Scientist: The target is the C-terminal domain-containing protein of the activator of Hsp90 ATPase homologue 1/2-like family from Bacteroidota, possibly just one domain of it. The binder is a nanobody.

Target sequence: MITVQSTINASIDKVWEFWTQPEHIKNWSFASAEWHTPYAENDLRAGGKFKSTMAAKDGSMSFDFGGEYTLVENHKAIEYVLDDGRKVEITFTETPDGVEIIQSFDPETQNSEEMQQGGWNAILDNFKSYVEQN

Starting nanobody: QVQLQESGGGLVQPGGSLRLSCAASGDFSRVYAIGWYRQSPGKQRELVATILFDGATLHVYSVKGRFTISRENAKNAWYLQMNSLKPEDTGVYYCHAGLGVLGDSWGQGTQVTVSS

Predicted structure:
């Protein structure tokens, strides 16, 4: 598994809400100058499913990102399997400096591990910026 | 930051082929996407093809089957193989790297002209 991490300067209640609620997910997931997330849904429970639709802002394409939860521990841990079978594990830990998020995922085989880690880090940076500024 | 430089543009007849190259340097620790855009005269820059950090490789409908994006991880380089070129493919082609909250990086552009 590849691991990325970030410490969010916010309460665990806020971090959890912003990570899990579709109205927030749409604002940090794949948000950039060229991409946005016009749709998100989230059934946050073991056996529940989630889906986000990411779209190029020029309207030229879109795709879905989704999976099924295998574990949800409120304010502590999330585990899910992506639609392609890759596993993702996320832990949330309160520290004196904020909430530490550790996200571990199975690599795919097309991109280098460096780019995969970089891309997941970039999304985590989007989350940090969004939470800390709202 | 990431610096990008395109090469491989030029003049080609309809039905011909070109291969564009993007040489990249700098900090890739936050790159979520790499790709190619193009700008035809009088139009806005539009996506052509992209490779996303999660392994997805996407091509816009108008180039699917004719253009192929690829990357060479060891060289921090990516390519656009353009086959069966048409006059409507004429434009300035830009390589692109997306960096999330750090913004995006663009090359200077390379001219592709498809003409008899």
């Amino acid at each position: 598994m590849i691991t990325v991490q970030s410490t969010i300067n916010a309460s665990i209640d806020k971090v959890w809400e912003f990570w899990t609620q579709p109205e927030h997910i749409k604002n940090w997931s794949f948000a950039s100058a060229e991409w946005h997330t016009p749709y998100a849904e989230n059934d946050l429970r073991a056996g529940g499913k989630f889906k986000s639709t990411m779209a190029a802002k020029d309207g030229s394409m879109s795709f879905d990102f989704g999976g099924e939860y295998t574990l949800v521990e409120n304010h502590k841990a999330i585990e899910y399997v992506l639609d392609d079978g890759r596993k993702v594990e996320i832990t949330f830990t309160e520290t004196p400096d904020g909430v530490e998020i550790i996200q571990s995922f199975d690599p795919e085989t097309q991109n280098s591990e460096e780019m995969q880690q970089g891309g997941w880090n970039a999304i985590l940076d989007n989350f940090k910026s969004y939470v800390e500024q709202n | 930051q990431v610096q990008l430089q395109e090469s491989g543009g030029g003049l080609v007849q309809p039905g011909g082929s070109l291969r564009l190259s993007c040489a990249a340097s700098g900090d890739f620790s936050r790159v979520y996407a790499i790709g190619w855009y193009r700008q035809s005269p009088g139009k806005q820059r539009e996506l052509v093809a992209t490779i996303l950090f999660d392994g997805a490789t996407l091509h816009v409908y108008s180039v699917k089957g004719r253009f192929t994006i690829s990357r060479e991880n060891a060289k921090n380089a990516w390519y656009l193989q353009m086959n069966s070129l048409k006059p409507e493919d004429t434009g300035v082609y830009y390589c692109h790297a997306g960096l999330g909250v750090l913004g995006d990086s663009w090359g200077q552009g390379t001219q592709v002209t498809v003409s008899s």

Where is the site?

Colleague: It spans a target helix around M115 to N126, strand residues including M61, F63 and R86, and loops around F30 to W35 and E108 to S112. Numbering is sequential along each chain, with no antibody scheme. All structures and binding changes here are computed, not measured.

Scientist: Each step alters the nanobody and is compared with the running best. What does F53R in CDR2 do to binding?

Colleague: Predicted binding becomes far weaker. Binder F53 lies against target F30, G119, W120 and I123, and the arginine variant cannot be placed reliably. A positive charge probably suits this greasy pocket poorly.

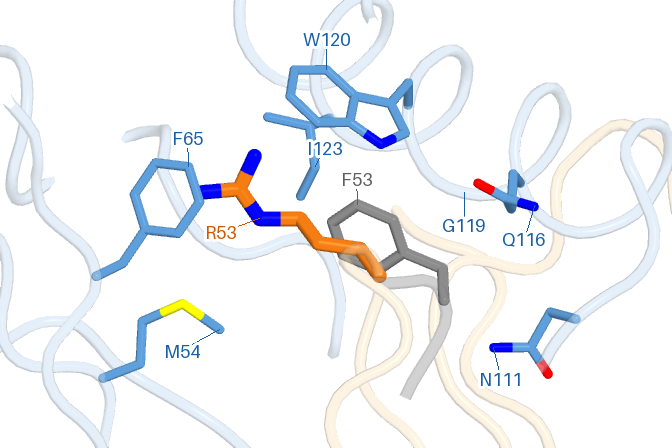
F53R near target G119, W120 and I123, with the old side chain gray, the new one orange and target residues blue. Only one of the repeated predictions is pictured each time, with dashes for its possible hydrogen bonds; the text follows the consensus of the predictions, so the two can differ.

Scientist: Characterise the outcome of D54A, next door.

Colleague: Predicted binding is about unchanged. The aspartate only grazes target F63, F65, R86, E108 and N111, and alanine still brushes the last three. In this pose the acid seems to contribute little.

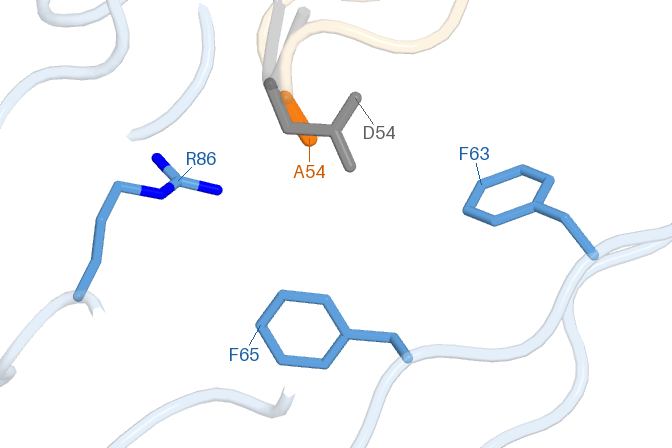
D54A with target F63, F65 and R86.

Scientist: Does the T50R variant lose affinity?

Colleague: Yes, a large loss is predicted. The CDR2 threonine sits at the edge of contact with target W35 and M61, and with arginine no dependable pose emerges. A long, charged side chain may be hard to fit beside those nonpolar groups.

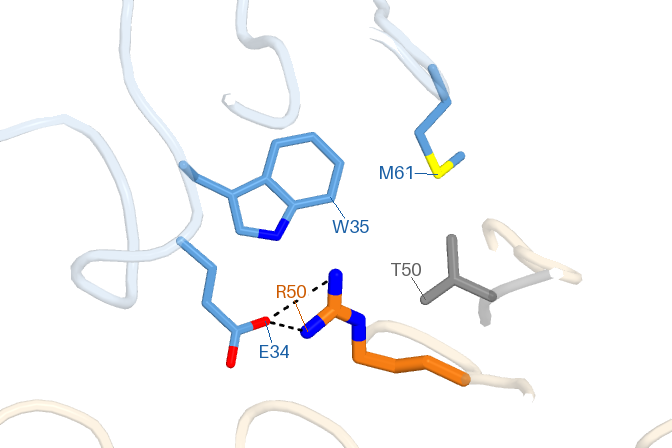
T50R with target E34, W35 and M61.

Scientist: Should I expect F53W to leave binding intact, or change it?

Colleague: Expect it to stay about intact. Tryptophan keeps target F30, G119 and W120 and reaches M54, but gives up I123 and the backbone hydrogen bond to N111. The gains and losses plausibly cancel.

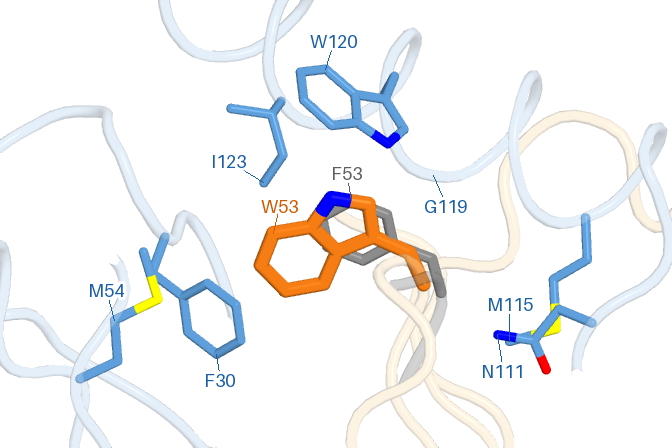
F53W with target F30, M54, W120 and I123.

Scientist: Is it true that L52D/V101N would leave binding unaffected?

Colleague: No, modelled binding drops sharply, and the pose is uncertain. Binder L52 rests on target F30 and F63, while V101 in CDR3 meets target D125 and N126. Putting an acid against aromatic rings is a likely cost, but either replacement could be responsible.

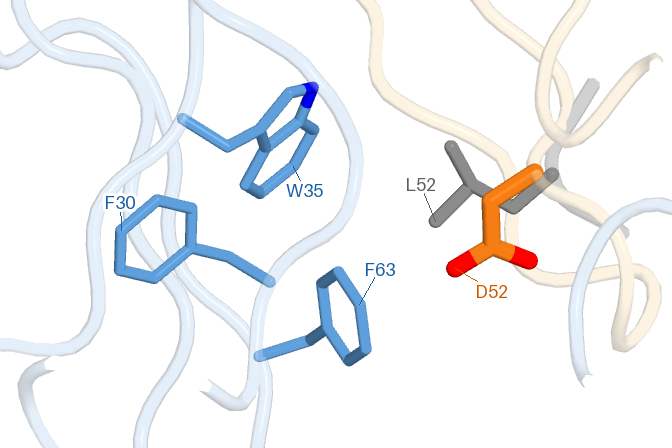
L52D with target F30, W35 and F63.

Scientist: Is binding gained or reduced with F53L/D104E?

Colleague: Greatly reduced in the prediction, with no trustworthy placement. Leucine removes the ring from the pocket by target W120. Glutamate keeps the negative charge of binder D104, in CDR3, near target E34 and lengthens its reach. Their effects cannot be separated.

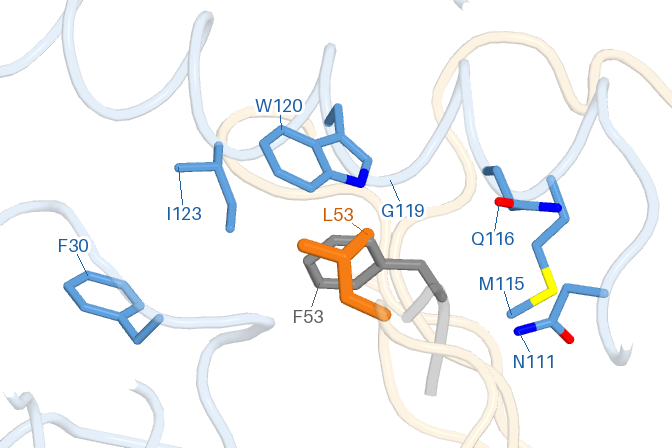
F53L with target F30, W120 and I123.

Scientist: What consequence does F53M/D104R have?

Colleague: Binding is predicted to become far weaker, again without a settled pose. Arginine might attract target E34, but that does not rescue a variant with flexible methionine in place of the ring. Charge matching alone is a poor guide to this pair.

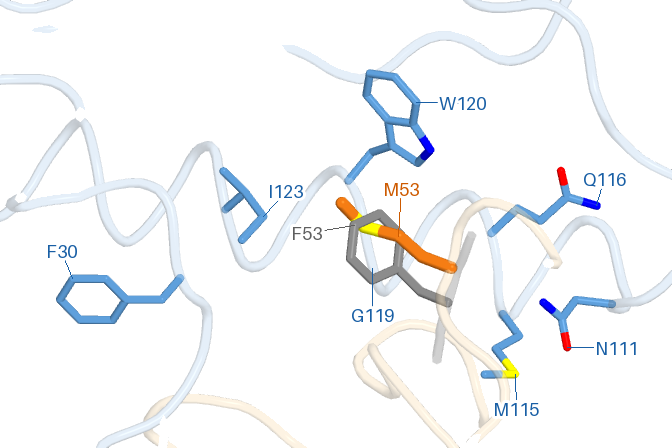
F53M with target F30, W120 and I123.

Scientist: How would you describe the outcome of L52F?

Colleague: Improved predicted binding, so it becomes the running best. Phenylalanine keeps target F63 and the backbone hydrogen bond to N111, and trades F30 for W35. Binder Y37 and L58 also gain contact with target E34 and W35 respectively, though binder V60 leaves target M61. A broad ring probably fits this aromatic patch better than leucine.

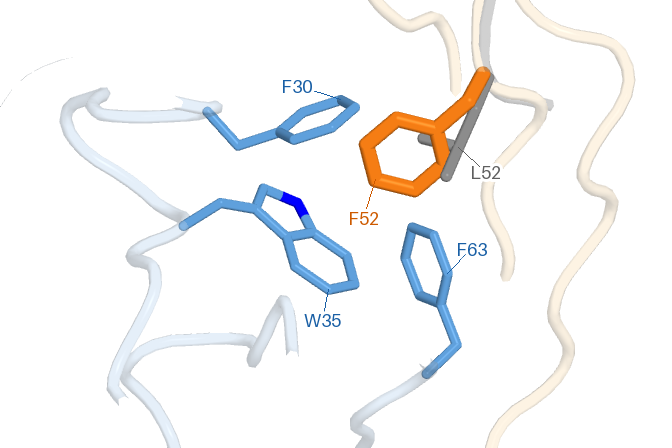
L52F with target F30, W35 and F63.

Scientist: Does H59Q/G100L cost affinity?

Colleague: Yes, predicted affinity falls steeply. Position 59 in CDR2 only skims target M61 either way. In CDR3, glycine hardly reaches target N126, whereas leucine presses against S32, A122 and I123. Meanwhile binder R30 loses its packing with target N121 and D125. The added bulk may displace useful contacts, though it is not tested alone.

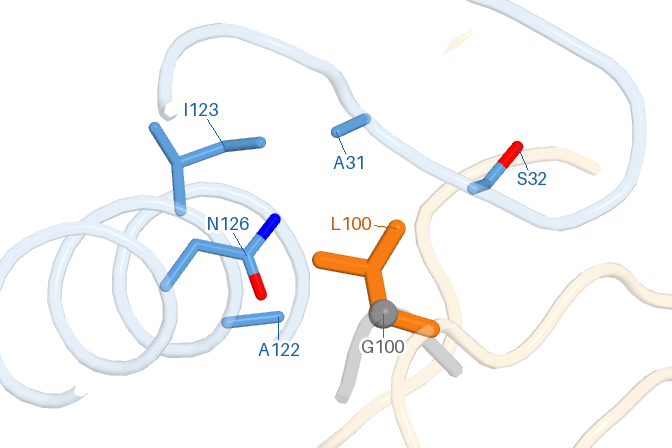
G100L with target S32, A122 and I123.

Scientist: Should I expect Y32I/T50I to preserve binding, or change it?

Colleague: Expect a change for the better, and both replacements join L52F in the running best. In CDR1, tyrosine rests on target S32, while isoleucine reaches target A31, A122 and I123. Binder I50 makes firm contact with target W35, which threonine only brushed, although binder L58 loses that contact. Branched nonpolar side chains appear to suit both spots, and the credit belongs to the pair.

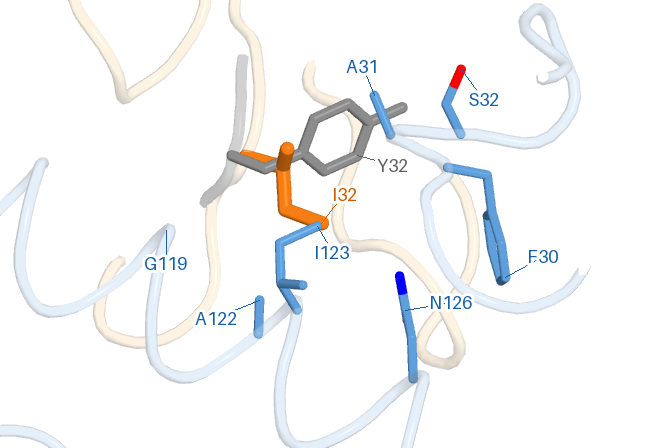
Y32I with target A31, S32, A122 and I123.

Scientist: Would F53G/G55P leave binding unaffected?

Colleague: No, computed binding drops heavily. Glycine at 53 loses the packing against target G119, W120 and I123 and the backbone hydrogen bond to N111. Proline at 55 reaches target F65 and W120, where glycine had only faint contacts nearby. Moving flexibility from one position to another may distort CDR2.

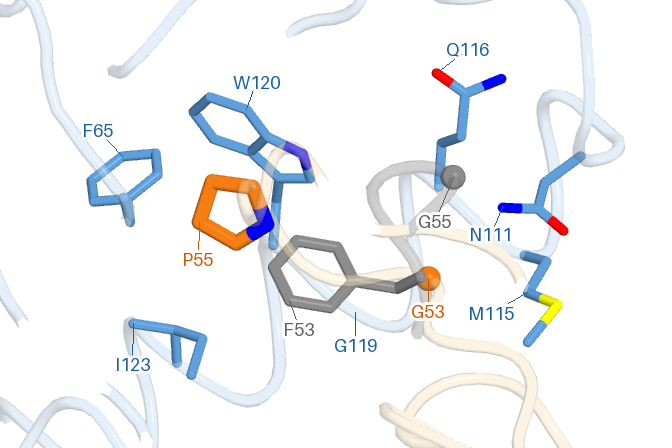
F53G/G55P with target F65, N111 and W120.

Scientist: Does F53A/A56P gain binding or reduce it?

Colleague: It is predicted to gain, and the pair is carried into the running best. Alanine vacates the pocket but keeps the backbone hydrogen bond to target N111 and touches M115. Binder A56 has no lasting contact, whereas proline sits against target F63. Binder D54 now forms a salt bridge with target R86 and meets Q116, despite approaching the acidic E108. The loop seems to settle differently, making the ring at 53 dispensable in this combination.

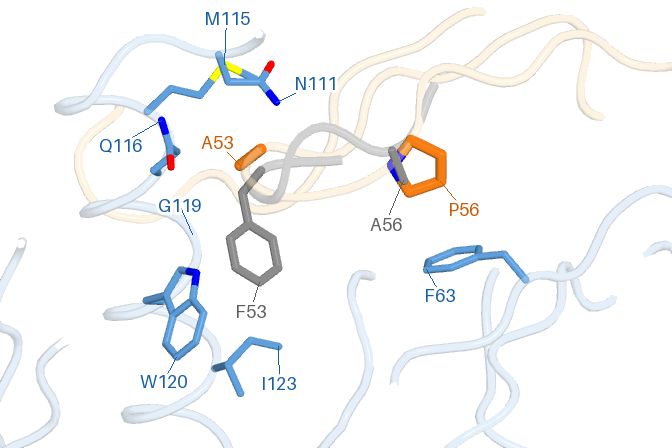
F53A/A56P with target F63, N111, M115 and W120.

Scientist: What happens to binding with G98F?

Colleague: It becomes far weaker in the model. This CDR3 glycine lies just beside target A31 and S32, and phenylalanine pushes against F30 and S32. Binder I32 and F52 shift from target A31 to F30, and the backbone hydrogen bond between binder G100 and target A31 disappears. The ring probably crowds a closely fitting loop.

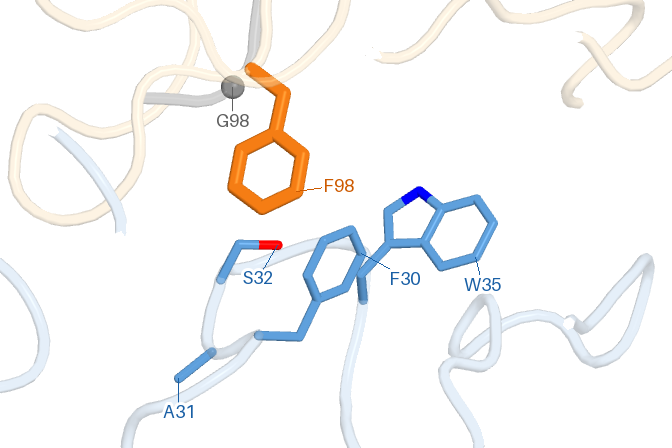
G98F with target F30, A31 and S32.

Scientist: Characterise the outcome of R30Q/D104T.

Colleague: Severely impaired predicted binding, with no reliable pose. Binder R30 in CDR1 lies along target N121 and A122 and forms a salt bridge with D125, which neutral glutamine cannot do. Binder D104 by now touches target S32 and hydrogen bonds to the backbone of A33. Disturbing either could outweigh any relief of repulsion from target E34.

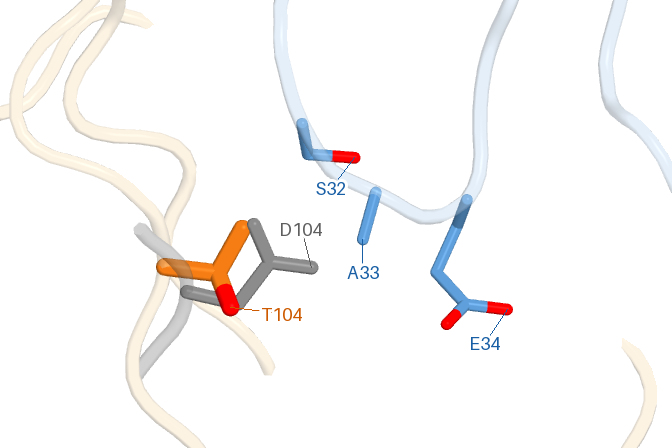
D104T, laid onto the earlier design's pose, with target S32, A33 and E34.

Scientist: Does the A53F/L58G variant lose affinity?

Colleague: Yes, a plain loss is predicted. The restored ring regains target G119, W120 and I123, but binder D54 loses target Q116. Glycine at 58 in CDR2 gives up most of leucine's contact with target M61 and F63, and binder V60 also leaves M61. Refilling the pocket apparently does not offset those losses.

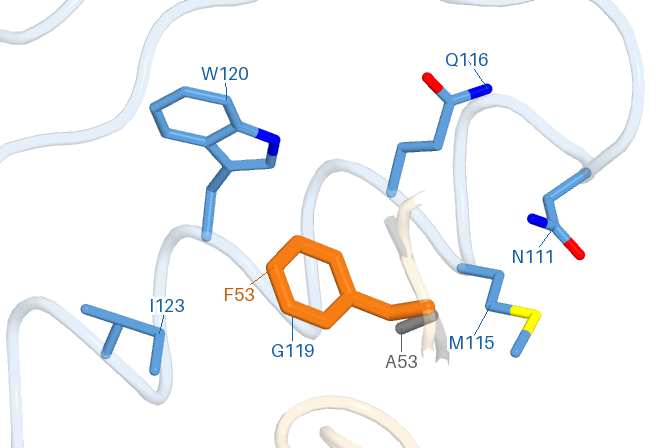
A53F with target M115, G119, W120 and I123.

Scientist: Should I expect binding to hold or change with I32L/D54L?

Colleague: Expect it to change, much for the worse. Leucine at 32 keeps target A122 and I123 but swaps A31 for F30 and G119. Leucine at 54 adds nonpolar contacts but sacrifices the salt bridge to target R86 and a hydrogen bond to W120. Backbone hydrogen bonds to target N111 and A31, from binder A53 and G100, also go. The acid, dispensable earlier, may matter in this arrangement, though the step does not isolate it.

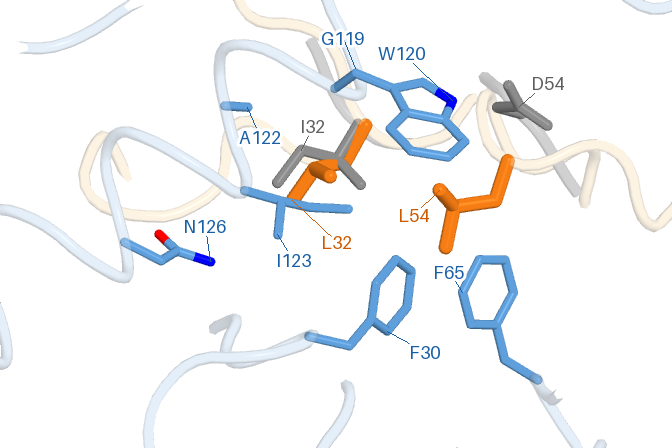
I32L/D54L with target F30, F65, W120 and I123.

Scientist: Is it true that R30F/D104N would leave binding unaffected?

Colleague: No, predicted binding falls a long way, and the placement is doubtful. Phenylalanine cannot form a salt bridge with target D125, and asparagine removes the charge beside the target's A33 backbone. Again, either could be the cause.

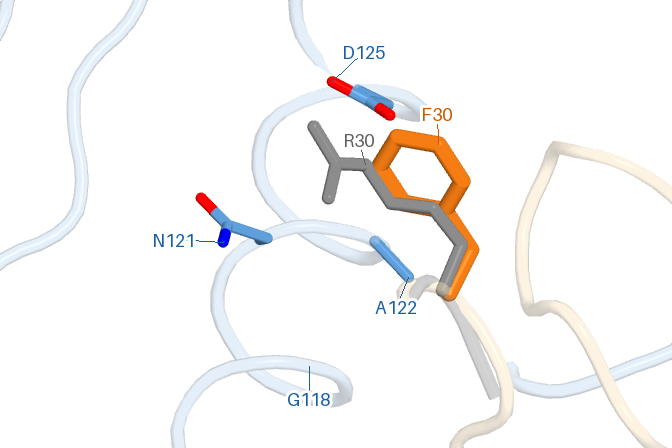
R30F, laid onto the earlier design's pose, with target N121, A122 and D125.

Scientist: Which design is best overall?

Colleague: The one carrying Y32I/T50I/L52F/F53A/A56P. It is predicted to bind far better than the start, and its modelled interface is confident.

Final nanobody: QVQLQESGGGLVQPGGSLRLSCAASGDFSRVIAIGWYRQSPGKQRELVAIIFADGPTLHVYSVKGRFTISRENAKNAWYLQMNSLKPEDTGVYYCHAGLGVLGDSWGQGTQVTVSS

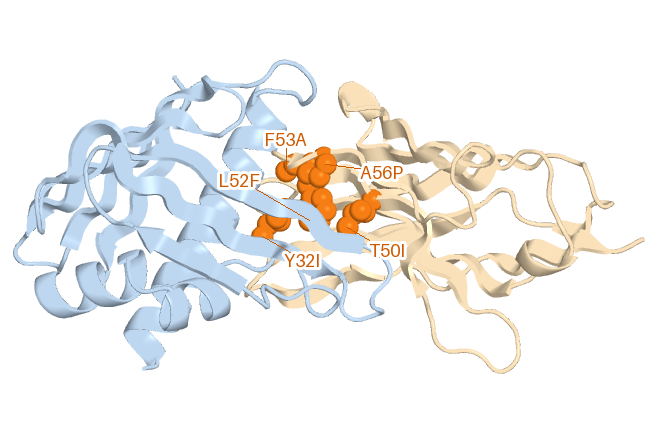
The final complex, with the target pale blue, the binder pale orange and side chains that differ from the start as orange spheres.

Scientist: So what does this target want from a binder?

Colleague: The predictions favor nonpolar CDR2 side chains over the target's W35, M61 and F63: isoleucine at 50, an aromatic ring at 52, proline at 56 and leucine at 58. They also favor isoleucine at 32 against target A31, A122 and I123. Position 53 depends on context, accepting phenylalanine or tryptophan in the starting loop and alanine alongside proline at 56.

Around that core, they favor keeping binder R30 for target D125, binder D54 for target R86, and binder D104 for the target's A33 backbone, although the supporting losses all come from paired replacements. They disfavor arginine at 50 or 53 and bulk at 98, and probably an acid at 52 or bulk at 100. Extra contacts tend not to pay when they displace the salt bridges or the backbone hydrogen bonds to target A31 and N111.